The binder covered two strands of a CYTH domain-containing protein from a Clostridiales bacterium, along with a neighbouring helix and several loops. It was a 72-residue minibinder with two strands and two helices of its own.

Target sequence: MKKRIEIEAKFELLNVKELLKILEELEKDNNAKLVEENEIQKDTYFTPNDRNFLDKRPVAEWLRTREEKEKYSITYKNWAKEDGENAKFKCREVETNVDDIDAIREIFDVLKVRELVVVEKTRTSYLYKDIIISIDIVEKLRKFCRIRI

Starting binder: RLFLRLRIIDGRPRLTFVGGDAEIAVDGVPVLKRKDWKAFVKQLRKYLEEVEDPEVRRRIRDLIRLVRRLFQ

Predicted complex (target, then binder):
């Protein structure tokens, strides 16, 4: 069954005070349950051969593969609305699990789909009052040079 | 840099704190200005009007309270 994202937002925190506030509440409440600890996610982002998704600013389209604990997936996102402006809270998203990530890579190689960046992060998650609270630390960020033929 | 990502997936809220160079690491979700938190709460209240499941409604109300505490 495909997961459905109903609403999504991201904010930059200018200091750690807000993070510490959340962590303090987790520590004080016996209802916080650790559900995931130091799980590694490796995301590789791609662009089609005939265009570079990064040329639009702000970027609207994203294509990635994700490798995590014995689970692989491929995801396409598009934040652009019909008028060309990016939406703030919801995007068009298409995602599926895949059994063989190497097969996906070979398909991309044949189609000349290009790698843009690899992001590797470690995730720890808690279930707190039926809300999932996760802490992600980005461990590695590698960018690939664009090459025109 | 430190980011807070908020998602509702199948009626369950998820808050993710992301450290490091996180711009791309959060699935390309647009980075909103801090002042836009009120618009996000408005979207949550609009979603709440569409939801009938009492458990989902409770989770969304809890998320709204948490967002207000974090940004007020």
């Amino acid at each position: 069954m495909k997961k459905r994202i109903e609403i999504e937002a991201k904010f930059e925190l200018l200091n750690v005070k807000e993070l510490l506030k959340i962590l303090e509440e987790l520590e004080k409440d016996n209802n916080a349950k650790l559900v995931e600890e130091n799980e590694i996610q490796k995301d590789t982002y791609f662009t089609p051969n005939d265009r570079n998704f990064l040329d639009k600013r702000p970027v609207a389209e994203w294509l990635r593969t994700r490798e995590e604990k014995e689970k692989y997936s491929i995801t396409y996102k598009n934040w652009a609305k019909e008028d060309g402006e990016n939406a703030k809270f919801k995007c068009r998203e298409v995602e599926t699990n895949v059994d063989d990530i190497d097969a996906i890579r070979e398909i991309f190689d044949v189609l000349k789909v290009r790698e843009l960046v690899v992001v590797e992060k470690t995730r720890t998650s808690y279930l707190y009052k039926d809300i999932i609270i996760s802490i992600d630390i980005v461990e590695k960020l590698r960018k690939f040079c664009r090459i025109r033929i | 840099r430190l980011f807070l990502r908020l998602r509702i997936i199948d009626g369950r809220p998820r808050l993710t704190f992301v450290g490091g160079d996180a711009e791309i690491a959060v699935d390309g979700v647009p980075v909103l200005k801090r002042k836009d938190w009120k618009a996000f709460v408005k979207q949550l209240r609009k979603y709440l009007e569409e939801v009938e499941d009492p458990e989902v409604r409770r989770r969304i109300r809890d998320l709204i309270r948490l967002v207000r505490r974090l940004f007020q």

The binder's first strand paired with the target's E6 to L13, and its second with I132 to V138. All structures were computed, as was every verdict on whether binding rose, fell or held; nothing was measured. Each step modified the incumbent, the best design so far. Substituted positions below belong to the binder, and the residues they touched belong to the target.

## Step 1: positions 4, 17, 40 and 66

The substitutions were L to S at position 4, F to L at 17, F to K at 40 and L to E at 66. L4 had packed against L13, F17 against L13, L19, I22 and I133, F40 against I7, A9, F11 and F89, and L66 against I22.

Bearing these, the binder was predicted to bind far less strongly, and could not be placed with confidence. Stripping so much nonpolar contact at once was the likely cause.

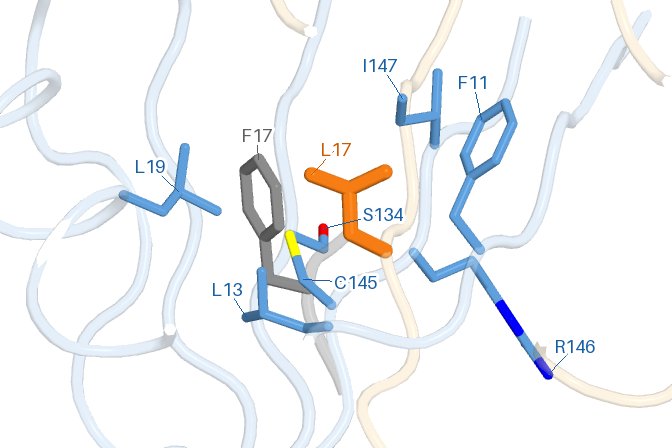
F to L at position 17 near target F11, L13 and L19, with the old side chain gray, the new one orange and target residues blue. Only one of the repeated predictions is pictured each time, with dashes for its possible hydrogen bonds; the description keeps to bonds found in a majority of the models.

## Step 2: position 17

F to Q at position 17 replaced the second-strand ring lying among L13, L19, I22 and I133, at a position whose backbone paired with S134 and D136.

With this built in, the target was predicted to find the binder a looser partner. Q17 held no lasting contact and the binder moved. A polar amide presumably could not fill that hydrophobic site.

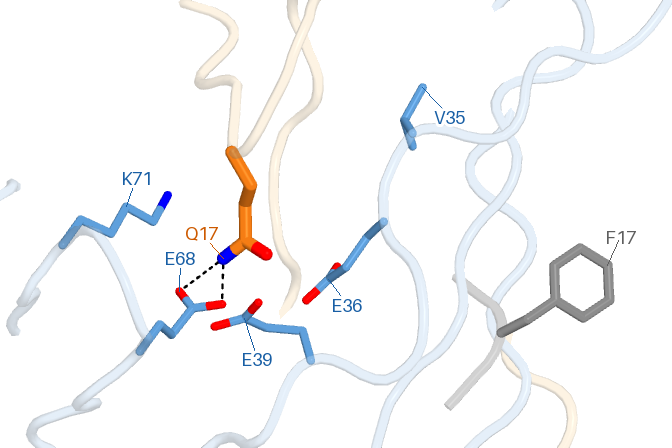
F to Q at position 17, the old binder overlaid on the new pose, with target V35, E36 and E39.

## Step 3: position 62

D to T at position 62 changed a second-helix residue that only grazed K129 and I131.

In terms of predicted binding, this was a large setback from the incumbent. T62 packed against both residues, but the binder shifted and its first strand lost contacts with E6 and F11. Threonine's low helix propensity may have contributed, though the local contacts did not explain so large a loss.

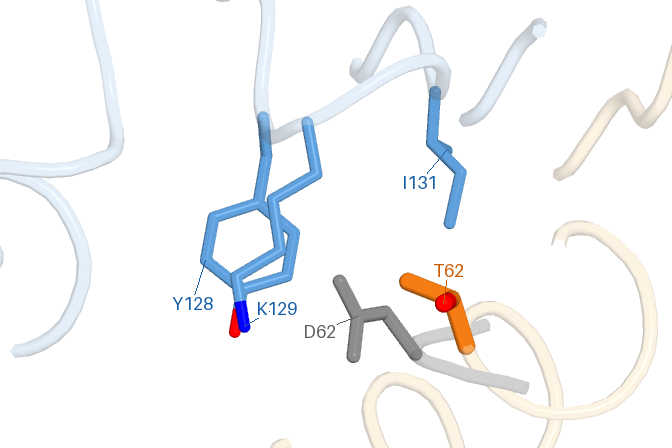
D to T at position 62, with target Y128, K129 and I131.

## Step 4: position 69

R to Q at position 69 altered a second-helix residue that formed a salt bridge with E25 and a backbone hydrogen bond to K21.

Against the target, this made for a worse binder in the prediction. Q69 hardly reached E25, and distant backbone bonds to R4 and E6 also went. The shorter, neutral side chain probably lost a useful attraction to the target's helix.

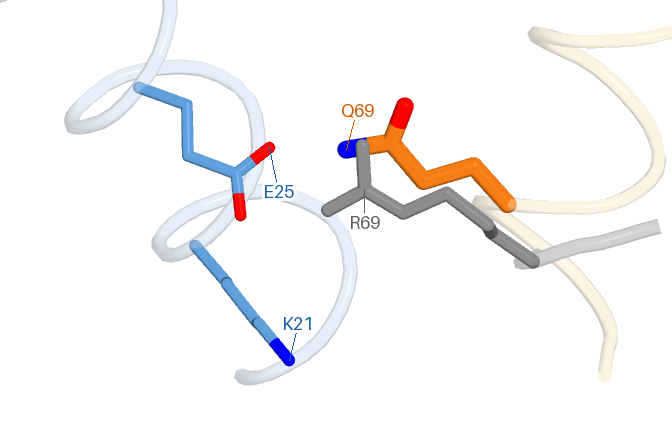
R to Q at position 69, with target K21 and E25.

## Step 5: positions 13, 30, 36 and 66

This step combined P to N at position 13, P to I at 30, D to E at 36 and L to M at 66. P13 had paired with I132 and packed on I131, P30 lay against W79, D36 brushed F11 and K88, and L66 touched I22.

Relative to the incumbent, computed binding deteriorated sharply. The binder was repositioned, with N13 bonding to the backbone of E6 and M66 meeting Y128 and I133. Losing two rigid prolines may have upset the strand pairing, but neither was tested alone.

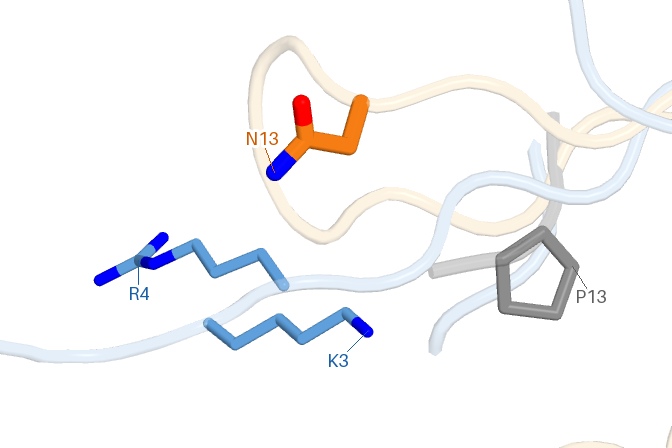
P to N at position 13, the old binder overlaid on the new pose, with target K3 and R4.

## Step 6: position 19

G to A at position 19 added a methyl group where the second strand's backbone bonded to D136 and V138.

Carrying this substitution, the binder was predicted to bind more strongly, and it became the incumbent. A19 kept the same bonds and gained no contact. A plausible reason is that a residue less flexible than glycine holds the strand ready for pairing.

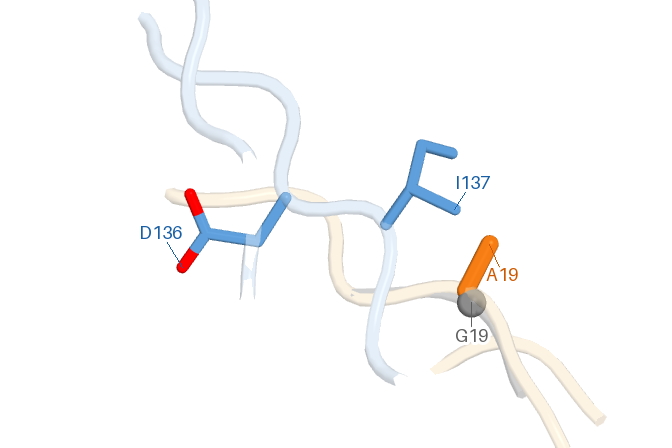
G to A at position 19, with target D136 and I137.

## Step 7: positions 16, 23, 32 and 59

The substitutions were T to V at position 16, E to Q at 23, L to G at 32 and R to K at 59. T16 had rested on S134 and D136, and E23 skimmed I149. L32 paired with K10 and packed on F11, K88 and F89, while R59 formed a salt bridge with D130.

The target was expected to find this variant a much looser partner. V16 kept its contacts and G32 only its backbone bond. The pose shifted, and neither K59 nor the binder's R12 bridged to D130, which may account for part of the loss.

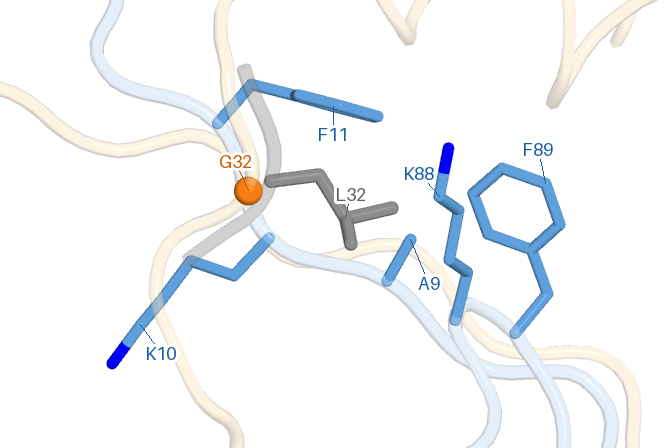
L to G at position 32, with target K10, F11, K88 and F89.

## Step 8: positions 12, 26, 34 and 43

Here the changes were R to K at position 12, V to L at 26, R to K at 34 and Q to Y at 43. R12 had bridged to D130 and R34 to E18, V26 had no persistent contact, and Q43 lay on I7 and F89.

For predicted binding, the set fell behind the incumbent. L26 reached W62 and V117 and Y43 kept the old contacts, but both salt bridges disappeared. Lysine retains the charge without arginine's reach or broad hydrogen-bonding group, which possibly outweighed the added packing.

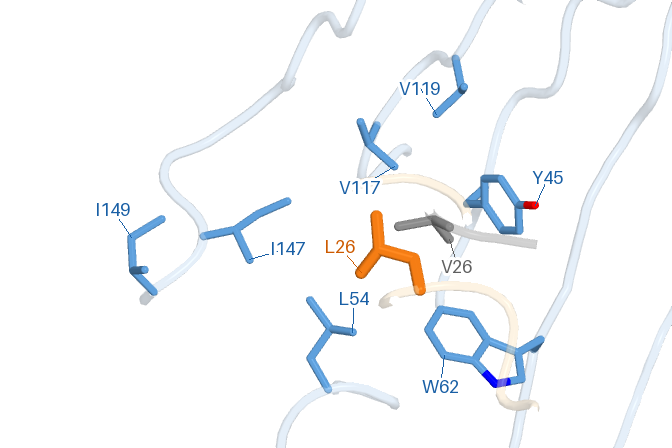
V to L at position 26, with target Y45, W62 and V117.

## Step 9: position 27

D to Y at position 27 replaced a loop residue that, in the incumbent, lightly touched K10, Y45, R64 and K77.

This made for an essentially unchanged binder in the model, so the incumbent stayed. Y27 packed on Y45, W62 and V117, while the binder's L66 left I22. Any benefit from the ring may have been offset by removing an acid from basic surroundings.

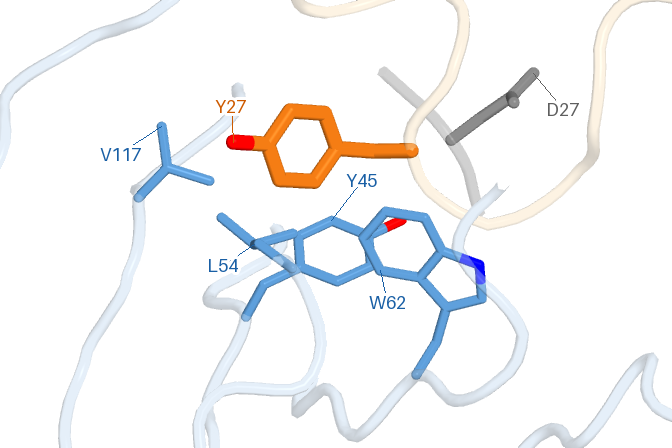
D to Y at position 27, the old binder overlaid on the new pose, with target Y45, W62 and V117.

## Step 10: position 37

W to Y at position 37 shrank a first-helix aromatic that packed against F11.

Computed binding stayed about level with the incumbent, which was retained. Y37 also packed against F11, suggesting that either ring could cover it.

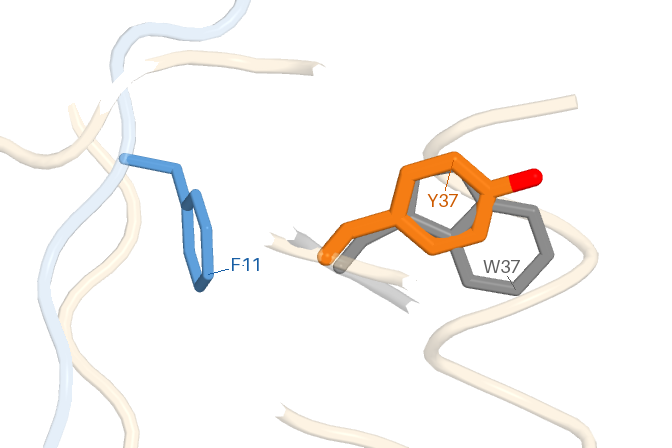
W to Y at position 37, with target F11.

## Step 11: positions 4, 32, 33 and 36

This step brought L to A at position 4, L to G at 32, K to E at 33 and D to E at 36. L4 had paired with F11 and touched L13, L32 paired with K10 and packed on F11, K88 and F89, and K33 and D36 just brushed F11.

With these substitutions, the binder was predicted to bind more strongly, and all four were carried forward. A4 kept its contacts, G32 kept its backbone bond, and E33 still only brushed F11. E36 formed a salt bridge with K88, and the binder's R69 took over E18 from its R34.

Glutamate's extra reach and a more negative loop may have suited K88, but no substitution was isolated. G32 and E36 had each appeared in a losing set, so a group's outcome said little about its members.

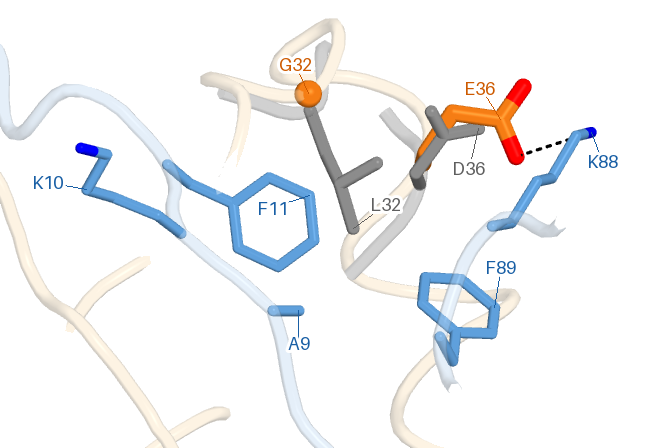
L to G at position 32 and D to E at position 36, with target K10, F11, K88 and F89.

## Step 12: position 40

F to Y at position 40 added a hydroxyl to the first-helix ring covering I7, E8, A9, F11 and F89.

The target was predicted to find this much the same partner, and F40 stayed. Y40 preserved the packing and hydrogen-bonded to the backbone of I7. That bond may merely have repaid the cost of taking the hydroxyl out of water.

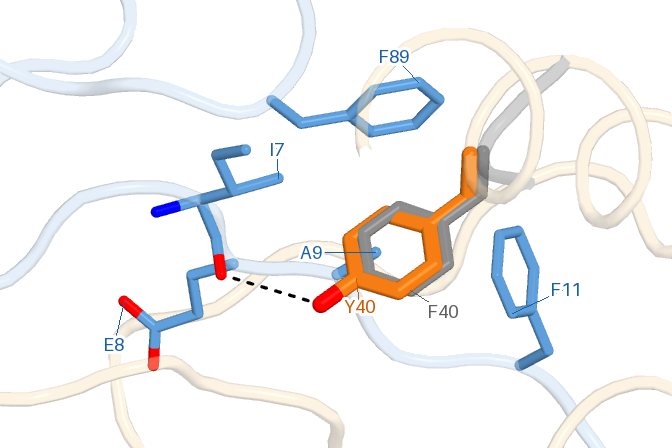
F to Y at position 40, with target I7, A9, F11 and F89.

## Step 13: position 44

L to I at position 44 reshaped a first-helix side chain resting on I7.

In predicted binding, this was neither a gain nor a loss, and it was not kept. I44 made only slight contact with I7, so close packing here seemed to matter little.

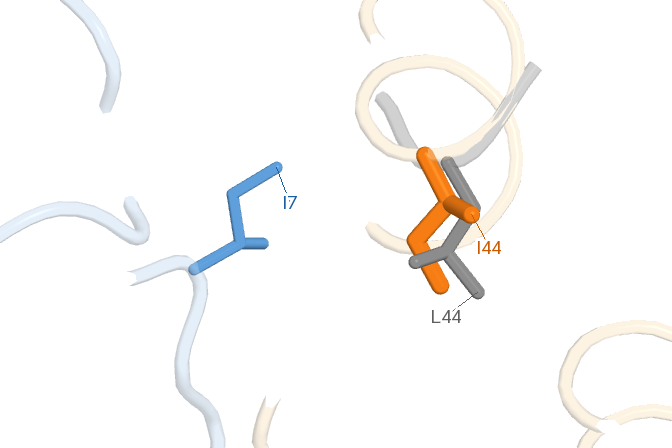
L to I at position 44, with target I7.

## Step 14: position 25

A to F at position 25 enlarged a loop residue that scarcely touched K10.

Against the target, this gave a binder predicted to be about as good, leaving the incumbent in place. F25 packed on L54 and W62, but the binder's D27 lost a salt bridge with K10. As in step 9, an aromatic reaching W62 brought no net benefit, perhaps because other loop contacts were traded away.

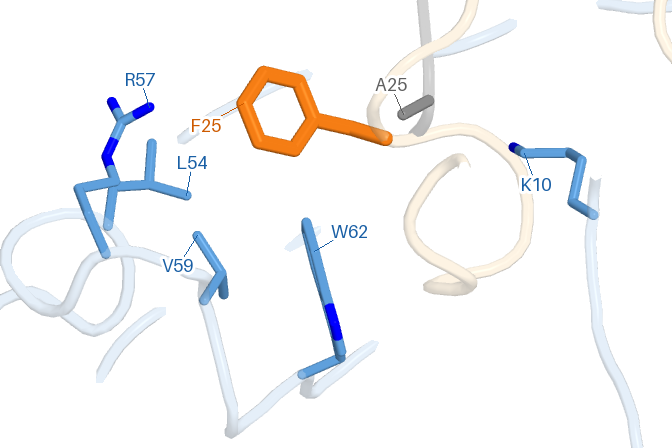
A to F at position 25, with target K10, L54 and W62.

## Step 15: position 19

A to I at position 19 put a branched side chain where the backbone paired with D136 and V138.

Modelled binding was roughly unchanged, and A19 remained. I19 made the same bonds and nothing more, consistent with the earlier gain coming from replacing glycine rather than from filling space.

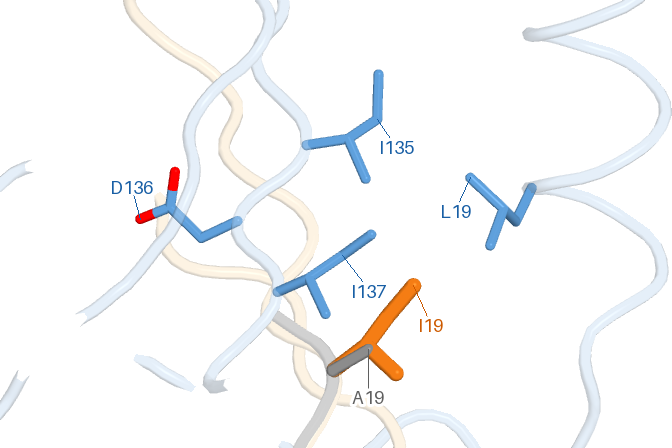
A to I at position 19, with target I135, D136 and I137.

## Step 16: positions 26, 30, 47 and 66

The substitutions were V to W at position 26, P to S at 30, Y to N at 47 and L to H at 66. In the incumbent, V26 touched Y45, V119 and L141, P30 lay on W79, Y47 packed on and hydrogen-bonded to E6, and L66 met I131.

Bearing these, the binder was predicted to bind far more weakly. W26 reached Y45, L54, W62 and V117, and H66 touched I22, but S30 left W79 and N47 barely met E6. Those losses may have outweighed the larger ring.

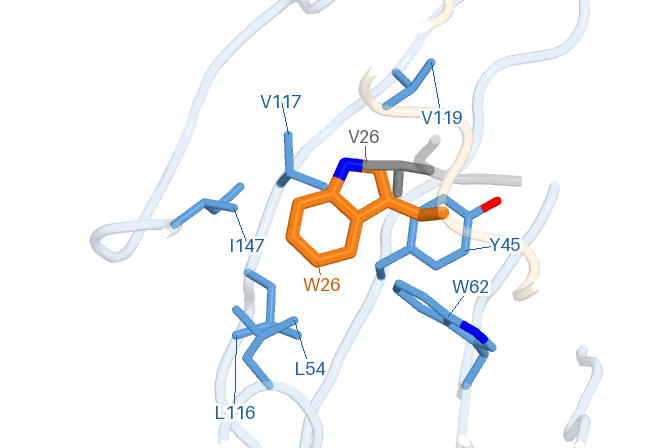
V to W at position 26, with target Y45, L54, W62 and V117.

## Step 17: positions 5, 11, 15 and 19

This step combined R to Y at position 5, G to A at 11, L to W at 15 and A to Y at 19. R5 had bridged to E8 and packed on K10, and G11 sat in a loop without lasting contact. L15 paired with I132 and S134, and A19 with D136 and V138.

The target was expected to find this a far looser partner, and no reliable pose emerged. Three bulky rings may have crowded the paired strands, or the loop may have needed its glycine.

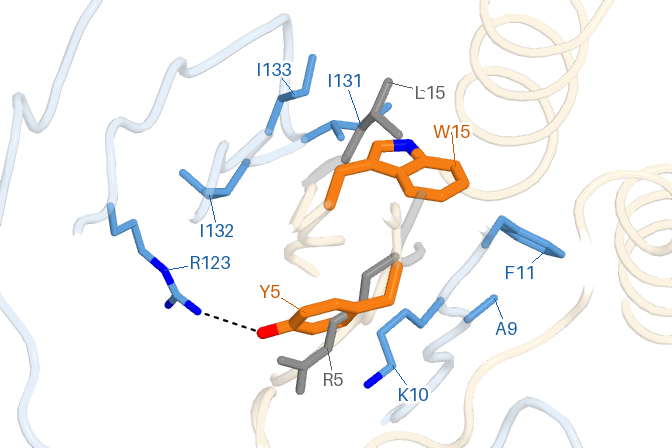
R to Y at position 5 and L to W at position 15, with target K10, F11, I131 and I133.

## Step 18: positions 5, 17, 34 and 47

The changes were R to K at position 5, F to E at 17, R to P at 34 and Y to H at 47. R5 had bridged to E8, F17 sat among L13, L19, I22 and I133, R34 touched L14, and Y47 bonded to E6.

In terms of predicted binding, this fell far behind the incumbent, with no trustworthy pose. Given step 2, a charge at position 17 was a likely contributor, though the other substitutions could have added to the damage.

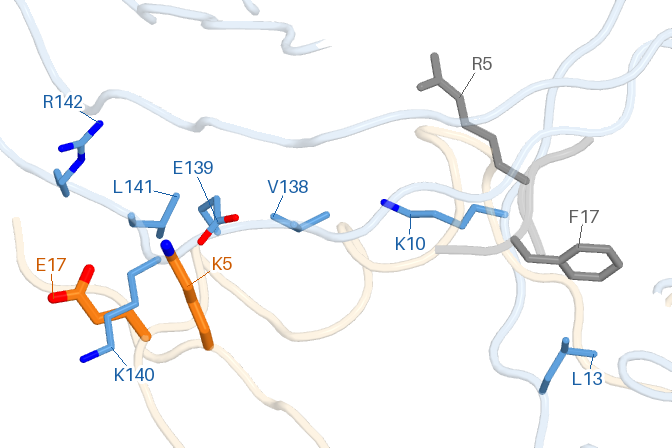
R to K at position 5 and F to E at position 17, overlaid on the earlier design's pose, with target K10, L13 and V138.

## The resulting design

The overall best came from step 11. It carried G to A at position 19, L to A at 4, L to G at 32, K to E at 33 and D to E at 36. It was predicted to bind far better than the start, with a confidently modelled interface.

Final binder: RLFARLRIIDGRPRLTFVAGDAEIAVDGVPVGERKEWKAFVKQLRKYLEEVEDPEVRRRIRDLIRLVRRLFQ

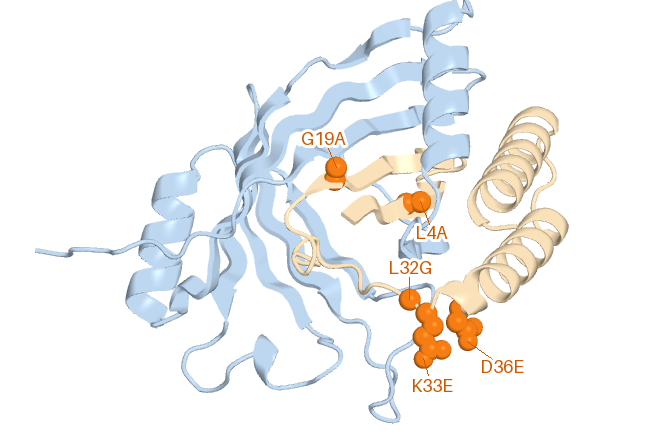
The whole final complex, with the target pale blue, the binder pale orange and the side chains that differ from the start as orange spheres.

## What this target wants

The predictions favored backbone pairing along both target strands, through binder positions 2, 4, 6 and 8 on one side and 13, 15, 17 and 19 on the other. Position 19 did better with alanine than glycine, and isoleucine added nothing. They favored phenylalanine at 17 against the target's L13, L19, I22 and I133, and accepted F or Y at 40 and W or Y at 37 over the target's F11.

Around that core, they favored arginine at 69 facing the target's E25. Evidence from grouped substitutions, and therefore weaker, supported arginines at 12 and 59 for the target's D130, glutamate at 36 for its K88, prolines at 13 and 30, and tyrosine at 47.

The predictions argued against polar residues at 17, threonine in place of the binder's D62, and, tentatively, several bulky additions to the strands at once. Extra aromatic contact with the target's W62 brought no predicted gain.